The starting design was a 64-residue minibinder directed against an S24 family peptidase from Neisseriaceae, represented here by what may be a single domain of the protein.

Target sequence: RSTLRRKGINPDNVFCCTLTGDSMEEKIAEDAAIAVDTGETAIRDGKIYAFAQDGMFRVKYLIRQPGNSVLIRSHNSGFYPDETASLDSLTVIGRVFWWSVLD

Starting binder sequence: FNEPDLTKPLEKAIKMIKKIKDARDRGDEKEAMKNYKDFLKFISKQSPKHGRILMNLLKRMLGL

The two are predicted to dock like this:
Amino acid sequence: RSTLRRKGINPDNVFCCTLTGDSMEEKIAEDAAIAVDTGETAIRDGKIYAFAQDGMFRVKYLIRQPGNSVLIRSHNSGFYPDETASLDSLTVIGRVFWWSVLD
Amino acid sequence: FNEPDLTKPLEKAIKMIKKIKDARDRGDEKEAMKNYKDFLKFISKQSPKHGRILMNLLKRMLGL
Repeated sequence: RSTLRRKGINPDNVFCCTLTGDSMEEKIAEDAAIAVDTGETAIRDGKIYAFAQDGMFRVKYLIRQPGNSVLIRSHNSGFYPDETASLDSLTVIGRVFWWSVLD
Repeated sequence: FNEPDLTKPLEKAIKMIKKIKDARDRGDEKEAMKNYKDFLKFISKQSPKHGRILMNLLKRMLGL
């Protein structure tokens, strides 16, 4: 908890959940625990975000694009191609700043 | 982290909020209000921290 404050993260804004699917392999394993900082919703290009889109919870890299759009990128890009969407089509929940390593 | 897992409540909340938004977008104010009341009841069952996080998510998704 003191580690979170040293990183500028308010623990009151942090939640944990489980990543389903393998689209972020091998960076974040399927079924890994992830921690999300809901205090950080502004997109920093190339960071990993949890977001809501079309009624779904998703975790991907986000990269801002011209024309109020965003590139949605999976780490497992060979099987999950890049997507482009209007920035207005999604709601950033927060930045994923920690995940468990599964052996 | 020693935090309770928010996975299932978060997935449910996102779907409930989408129902509110969809009802508003089609002009069905009675259904939008009903769905909002259902959401309030749902978050009242969550921890205070998780309830606040989910309420803030609703505000962001609805543009409030």

The binder met the target through its N-terminal loop and its first and third helices. The loop ran alongside the target strand bearing Phe15 to Thr18, and the first helix lay over target Phe15, Ala52 and Asp54 to Phe57. The third helix extended from target Pro11 and Asp12 across to Thr41 and Thr91 to Ile93. All structures and outcomes described here were computed rather than measured, with effects on binding inferred from models of the complex. Each variant was compared with the parent sequence, meaning the best design up to that point.

According to the prediction, Phe1Tyr made the binder worse at holding the target. Phe1, at the tip of the binder's loop, had rested against a largely nonpolar patch formed by target Leu4, Cys16, Ala35, Phe97 and Trp98. Tyrosine kept no consistent contact, and binder Glu3 also came away from target Cys16. The added hydroxyl was probably hard to accommodate among these side chains, and the edit was dropped.

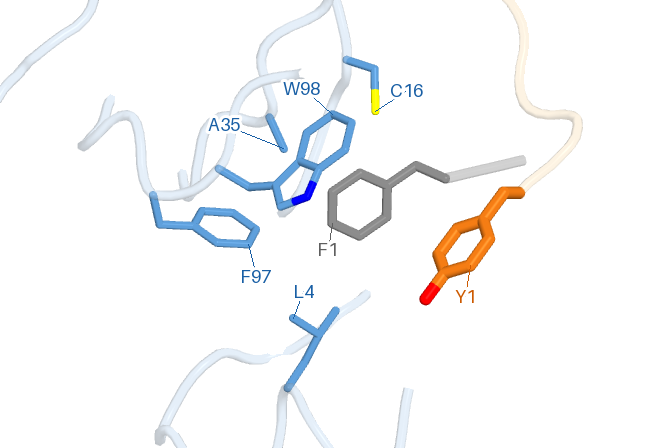
Phe1Tyr near target Leu4, Cys16, Ala35, Phe97 and Trp98, with the old side chain in gray, the new one in orange and target residues in blue. Each close-up shows one of several predicted models, with close polar atoms joined by dashes; a bond that most other predictions lack is treated as absent in the text.

The computed verdict on Leu6Val was unchanged binding. Like leucine, valine at this loop position lay against target Phe15 and shared a backbone hydrogen bond with target Cys16, while binder Arg52 gained a hydrogen bond to target Asn13. A main-chain bond does not require a particular side chain, which may explain why a smaller hydrophobic residue sufficed. The parent sequence kept Leu6.

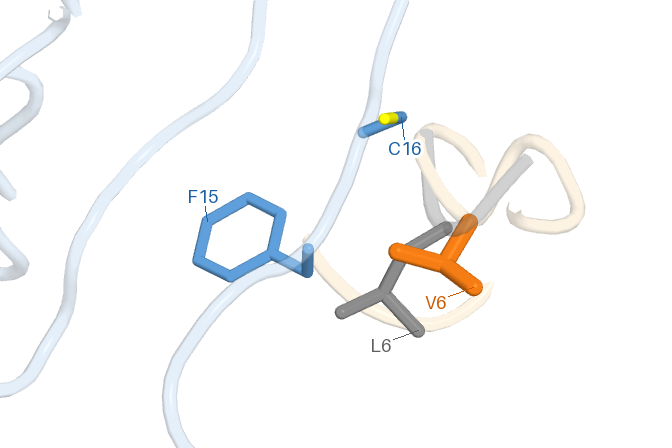
Leu6Val beside target Phe15 and Cys16.

Set against the parent sequence, the Met61Gln variant was predicted to be a weaker binder. Met61, in the third helix, had touched both Ala52 and Thr91 of the target, whereas glutamine retained only Thr91. The two side chains are similar in length, but a polar amide is a poor partner for an alanine methyl group, and this may have contributed to the decline. Methionine was retained.

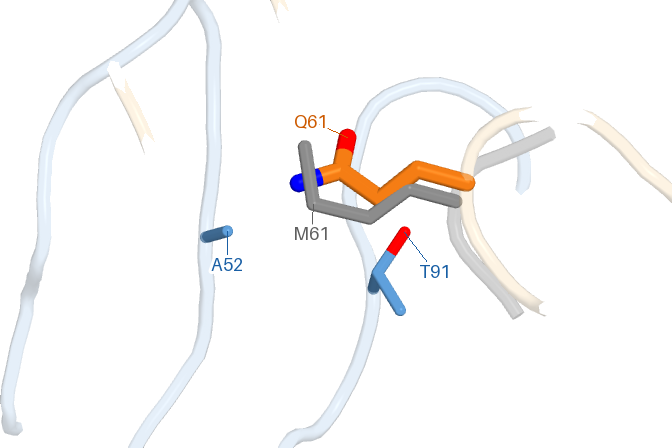
Met61Gln with target Ala52 and Thr91.

In the presence of Phe1Met, modelled binding appeared unaffected. Methionine held on to target Cys16 and Trp98 but gave up Leu4, Ala35 and Phe97, and binder Glu3 again lost its contact with target Cys16. Taken with the tyrosine result, this suggested that nonpolar character mattered more at position 1 than an aromatic ring or full coverage of the patch. The edit brought no advantage and was not adopted.

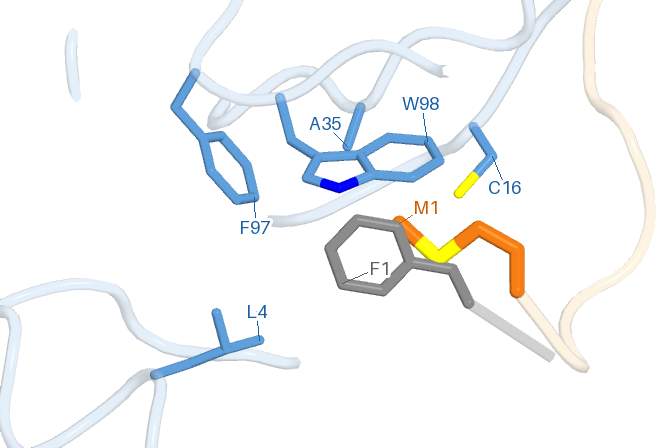
Phe1Met near target Leu4, Cys16, Ala35, Phe97 and Trp98.

The prediction for Asp5His was a poorer hold on the target. Binder Asp5 had lain against target Cys17 and hydrogen-bonded to Thr18, and histidine did neither. The rest of the loop loosened too, with binder Phe1, Glu3 and Leu6 losing contact with target Phe97, Cys16 and Phe15, respectively. Binder Glu11 gained a hydrogen bond to target Thr20 and a contact with Phe57, and binder His50 reached target Phe15, but these evidently did not compensate. The compact carboxylate seemed to help position the whole loop, and Asp5 stayed.

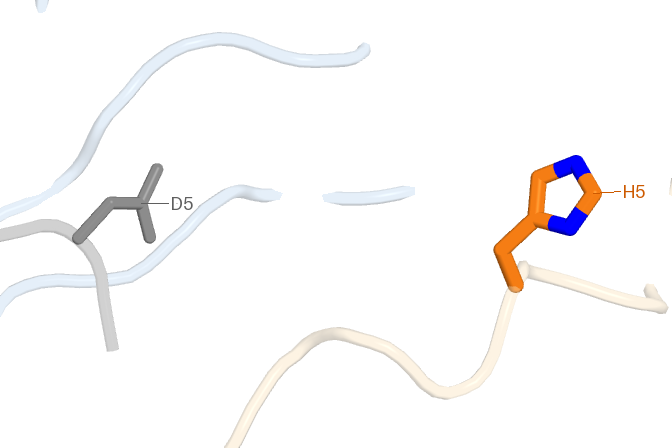
Asp5His, with the old binder laid onto the new pose and no target residue close enough to be drawn.

For Ile14Phe combined with Lys49Ile, the computed verdict was greatly reduced binding. In the parent sequence, Ile14 of the first helix sat against target Ala52, Gly55, Met56 and Phe57. Lys49 of the third helix touched target Asp12 and hydrogen-bonded to the backbone of Pro11 and Val14. The variant could not be placed on the target with confidence, so its contacts could not be read. A phenyl ring might have crowded the first site, and isoleucine has no amino group to serve the second, but the two effects could not be separated. Both edits were discarded.

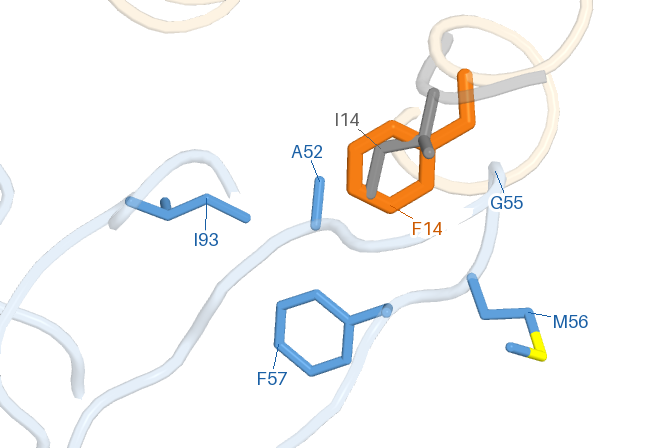
Ile14Phe with target Ala52, Gly55, Met56, Phe57 and Ile93.

The variant carrying Lys15Leu and Lys49Met was predicted to bind more weakly than the parent sequence. In the binder's first helix, Leu15 settled against target Gly55, which lysine had only grazed. Met49, however, merely brushed target Pro11, Asp12 and Val14, and the hydrogen bonds were gone. Methionine approaches lysine in length but can neither donate to backbone carbonyls nor complement an acidic neighbour. This was a plausible cause, although the pairing left it unproven, and neither edit was kept.

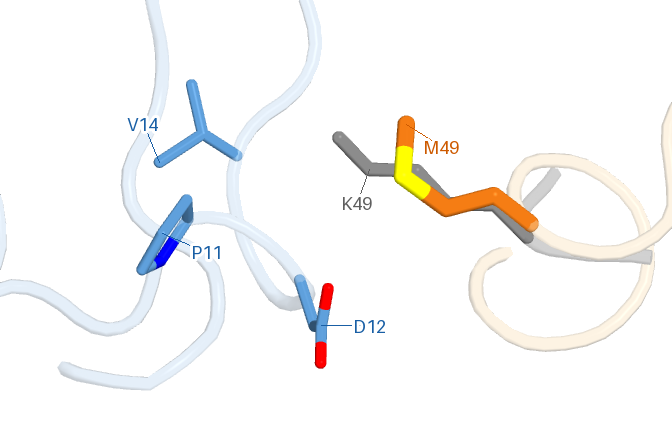
Lys49Met beside target Pro11, Asp12 and Val14.

With Leu10Ile and Gln46Tyr both present, modelled binding appeared enhanced. Ile10, in the first helix, lay against target Phe15 and Phe57 just as leucine had, and loop position 46 made no lasting target contact as either glutamine or tyrosine. The contacts therefore did not explain the gain. Isoleucine may have fitted the two rings more closely, or tyrosine may have acted through the binder's own fold, but neither could be credited individually. This variant became the parent sequence.

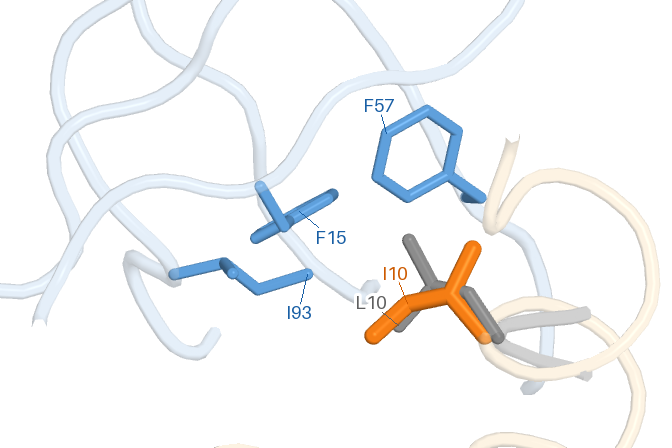
Leu10Ile with target Phe15, Phe57 and Ile93.

According to the prediction, Glu11Lys left the binder no better or worse at holding the target. Glu11, in the first helix, had only skimmed target Phe57, whereas lysine lay against that ring and hydrogen-bonded to target Thr20. A hydrogen bond exposed to solvent often gains little over the bonds to water it replaces, which could be why the extra contacts made no difference. Glu11 was retained.

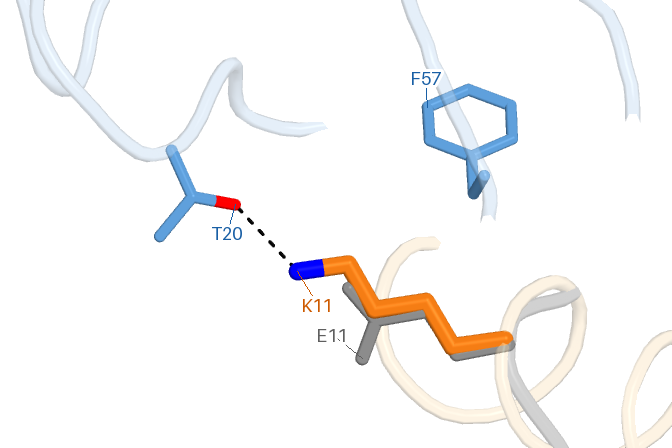
Glu11Lys beside target Thr20 and Phe57.

The verdict on Pro4Glu was likewise no change in predicted binding. Both proline and glutamate made only glancing contact with target Cys16. This position in the binder's loop thus seemed to need no proline rigidity and to tolerate a negative charge. The edit was not carried forward.

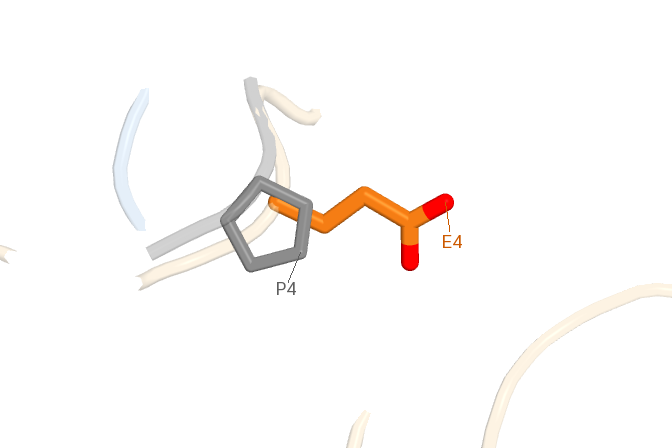
Pro4Glu, with no target residue close enough to be drawn.

Compared with the parent sequence, the Ile14Leu variant was a weaker binder in the model. Leucine touched the same target residues as isoleucine, namely Ala52, Gly55, Met56 and Phe57, so no lost contact accounted for the result. The two isomers differ in where the side chain branches, and the site may have preferred the bulk that isoleucine carries close to the backbone. Such sensitivity to shape would also fit the earlier variant containing Ile14Phe. Isoleucine remained in place.

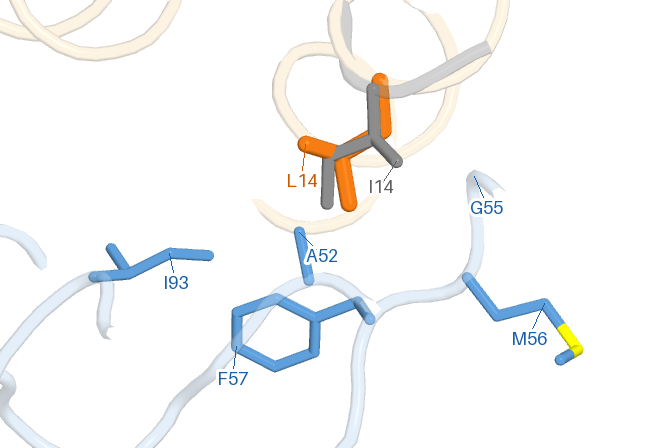
Ile14Leu with target Ala52, Gly55, Met56, Phe57 and Ile93.

In the presence of Met61Val, predicted binding appeared diminished. Valine kept the contact with target Thr91 but, like glutamine before it, lost Ala52. Since valine is nonpolar, hydrophobicity alone seemed insufficient, and the reach of methionine probably helped in this parent sequence. Valine is also less favorable in a helix. The edit was rejected.

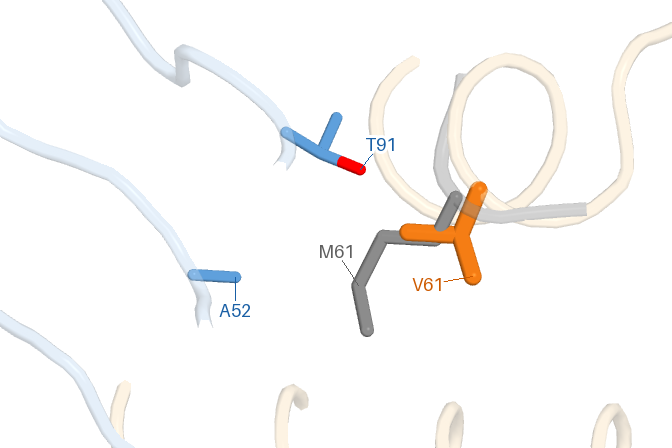
Met61Val with target Ala52 and Thr91.

By prediction, Leu6Phe made the binder better at holding the target. Phenylalanine preserved both the contact with target Phe15 and the backbone hydrogen bond with Cys16, and binder Ile53 additionally came to rest against target Asn13. A broad aromatic ring may have covered target Phe15 more effectively than leucine or valine, which had performed alike, although a small shift of the third helix could also have contributed. Phe6 joined Ile10 and Tyr46 in the parent sequence.

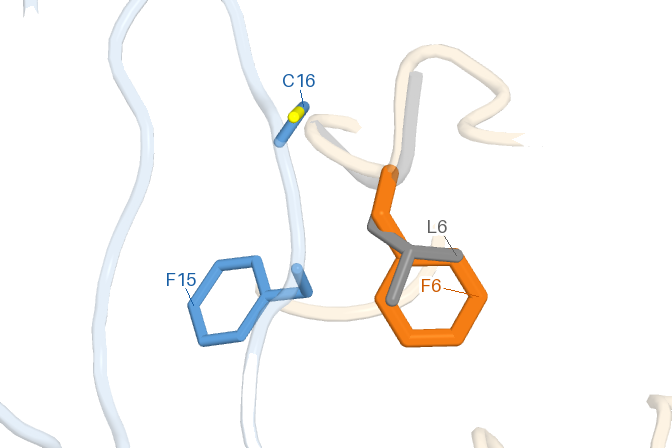
Leu6Phe beside target Phe15 and Cys16.

The computed verdict on Pro4Glu together with Met61Val was unchanged binding. Binder Glu4 stayed at the fringe of target Cys16, and Val61 again touched target Thr91 without reaching Ala52, while binder Lys18 gained a contact with target Gly55. Met61Val alone had been unfavorable in the previous parent sequence, so its cost evidently depended on context. Whether Phe6, Glu4 or the added contact offset it could not be determined. Neither edit was adopted.

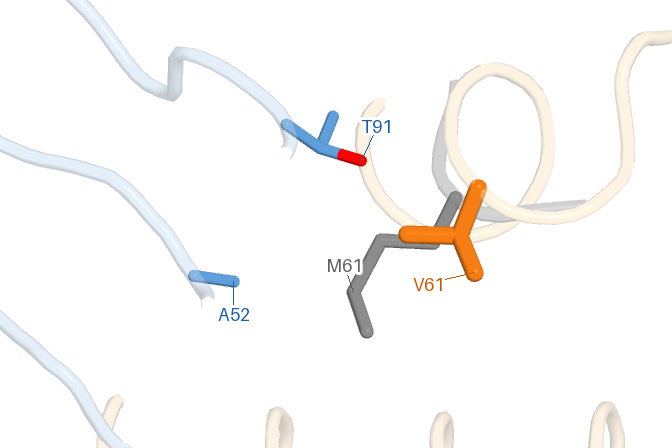
Met61Val, in the variant also carrying Pro4Glu, with target Ala52 and Thr91.

The Lys37Glu variant was predicted to be equivalent to the parent sequence as a binder. Position 37 lay in the second helix and had no persistent target contact with either charge. Binder Lys18 and Arg52 picked up contacts with target Gly55 and Asp12, respectively, without evident benefit. The reversal was probably tolerated because it lay outside the interface, and Lys37 was kept.

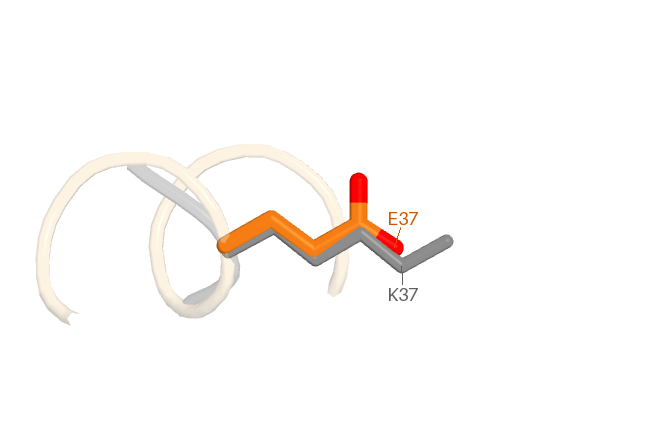
Lys37Glu, with no target residue close enough to be drawn.

With Pro4Glu and Lys34Arg together, modelled binding appeared unaffected. Binder position 4 again only brushed target Cys16, and position 34, in the second helix, engaged the target as neither lysine nor arginine. Exchanging one basic residue for another away from the interface would be expected to change little. The parent sequence was left as it stood.

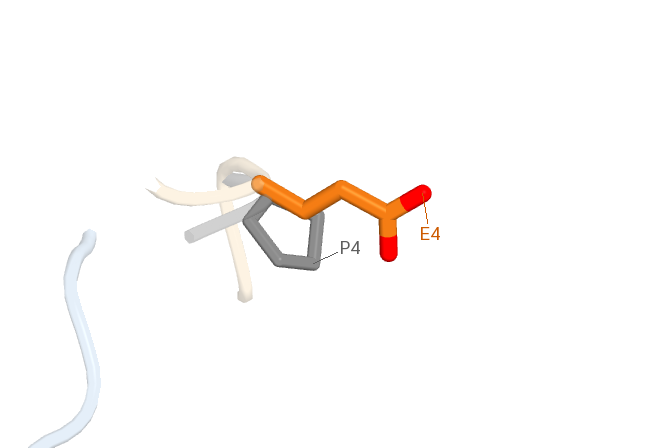
Pro4Glu, in the variant also carrying Lys34Arg, with no target residue close enough to be drawn.

The best design overall carried Leu6Phe, Leu10Ile and Gln46Tyr. It was predicted to bind far better than the starting design, with a confidently modelled interface.

Final binder sequence: FNEPDFTKPIEKAIKMIKKIKDARDRGDEKEAMKNYKDFLKFISKYSPKHGRILMNLLKRMLGL

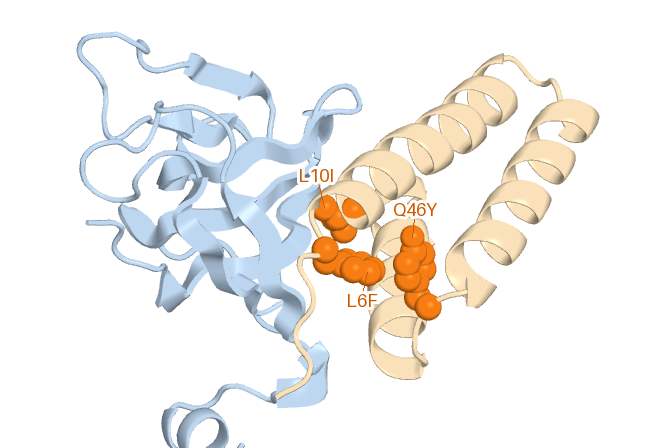
The whole final complex, with the target in pale blue, the binder in pale orange and the side chains that differ from the start as orange spheres.

Taken together, the predictions favored a hydrophobic binder surface over target Phe15, Ala52 and Phe57, with phenylalanine at binder position 6 and isoleucine rather than leucine at 14. Isoleucine at 10 belonged to this surface, although its benefit was never separated from that of Tyr46. Binder Ile53 and Leu57 extended the nonpolar contact over target Phe15 and Ile93, and the long side chain of Met61 was the safest choice for spanning target Ala52 and Thr91. Around this core, the models favored keeping binder Asp5 at target Thr18, the backbone bond from position 6 to target Cys16, and probably Lys49 at the backbone of target Pro11 and Val14. Binder Thr7, Arg52 and Arg60 also bonded to the target backbone, but were never varied.

The predictions argued against tyrosine at binder position 1, even though Phe1 was no longer among the final contacts, and against histidine at 5 and glutamine or, less consistently, valine at 61. Subject to the limits of paired edits, they also discouraged an aromatic ring at 14 and nonpolar residues at 49. The changes tried at binder positions 4, 11, 34 and 37 offered no predicted gain.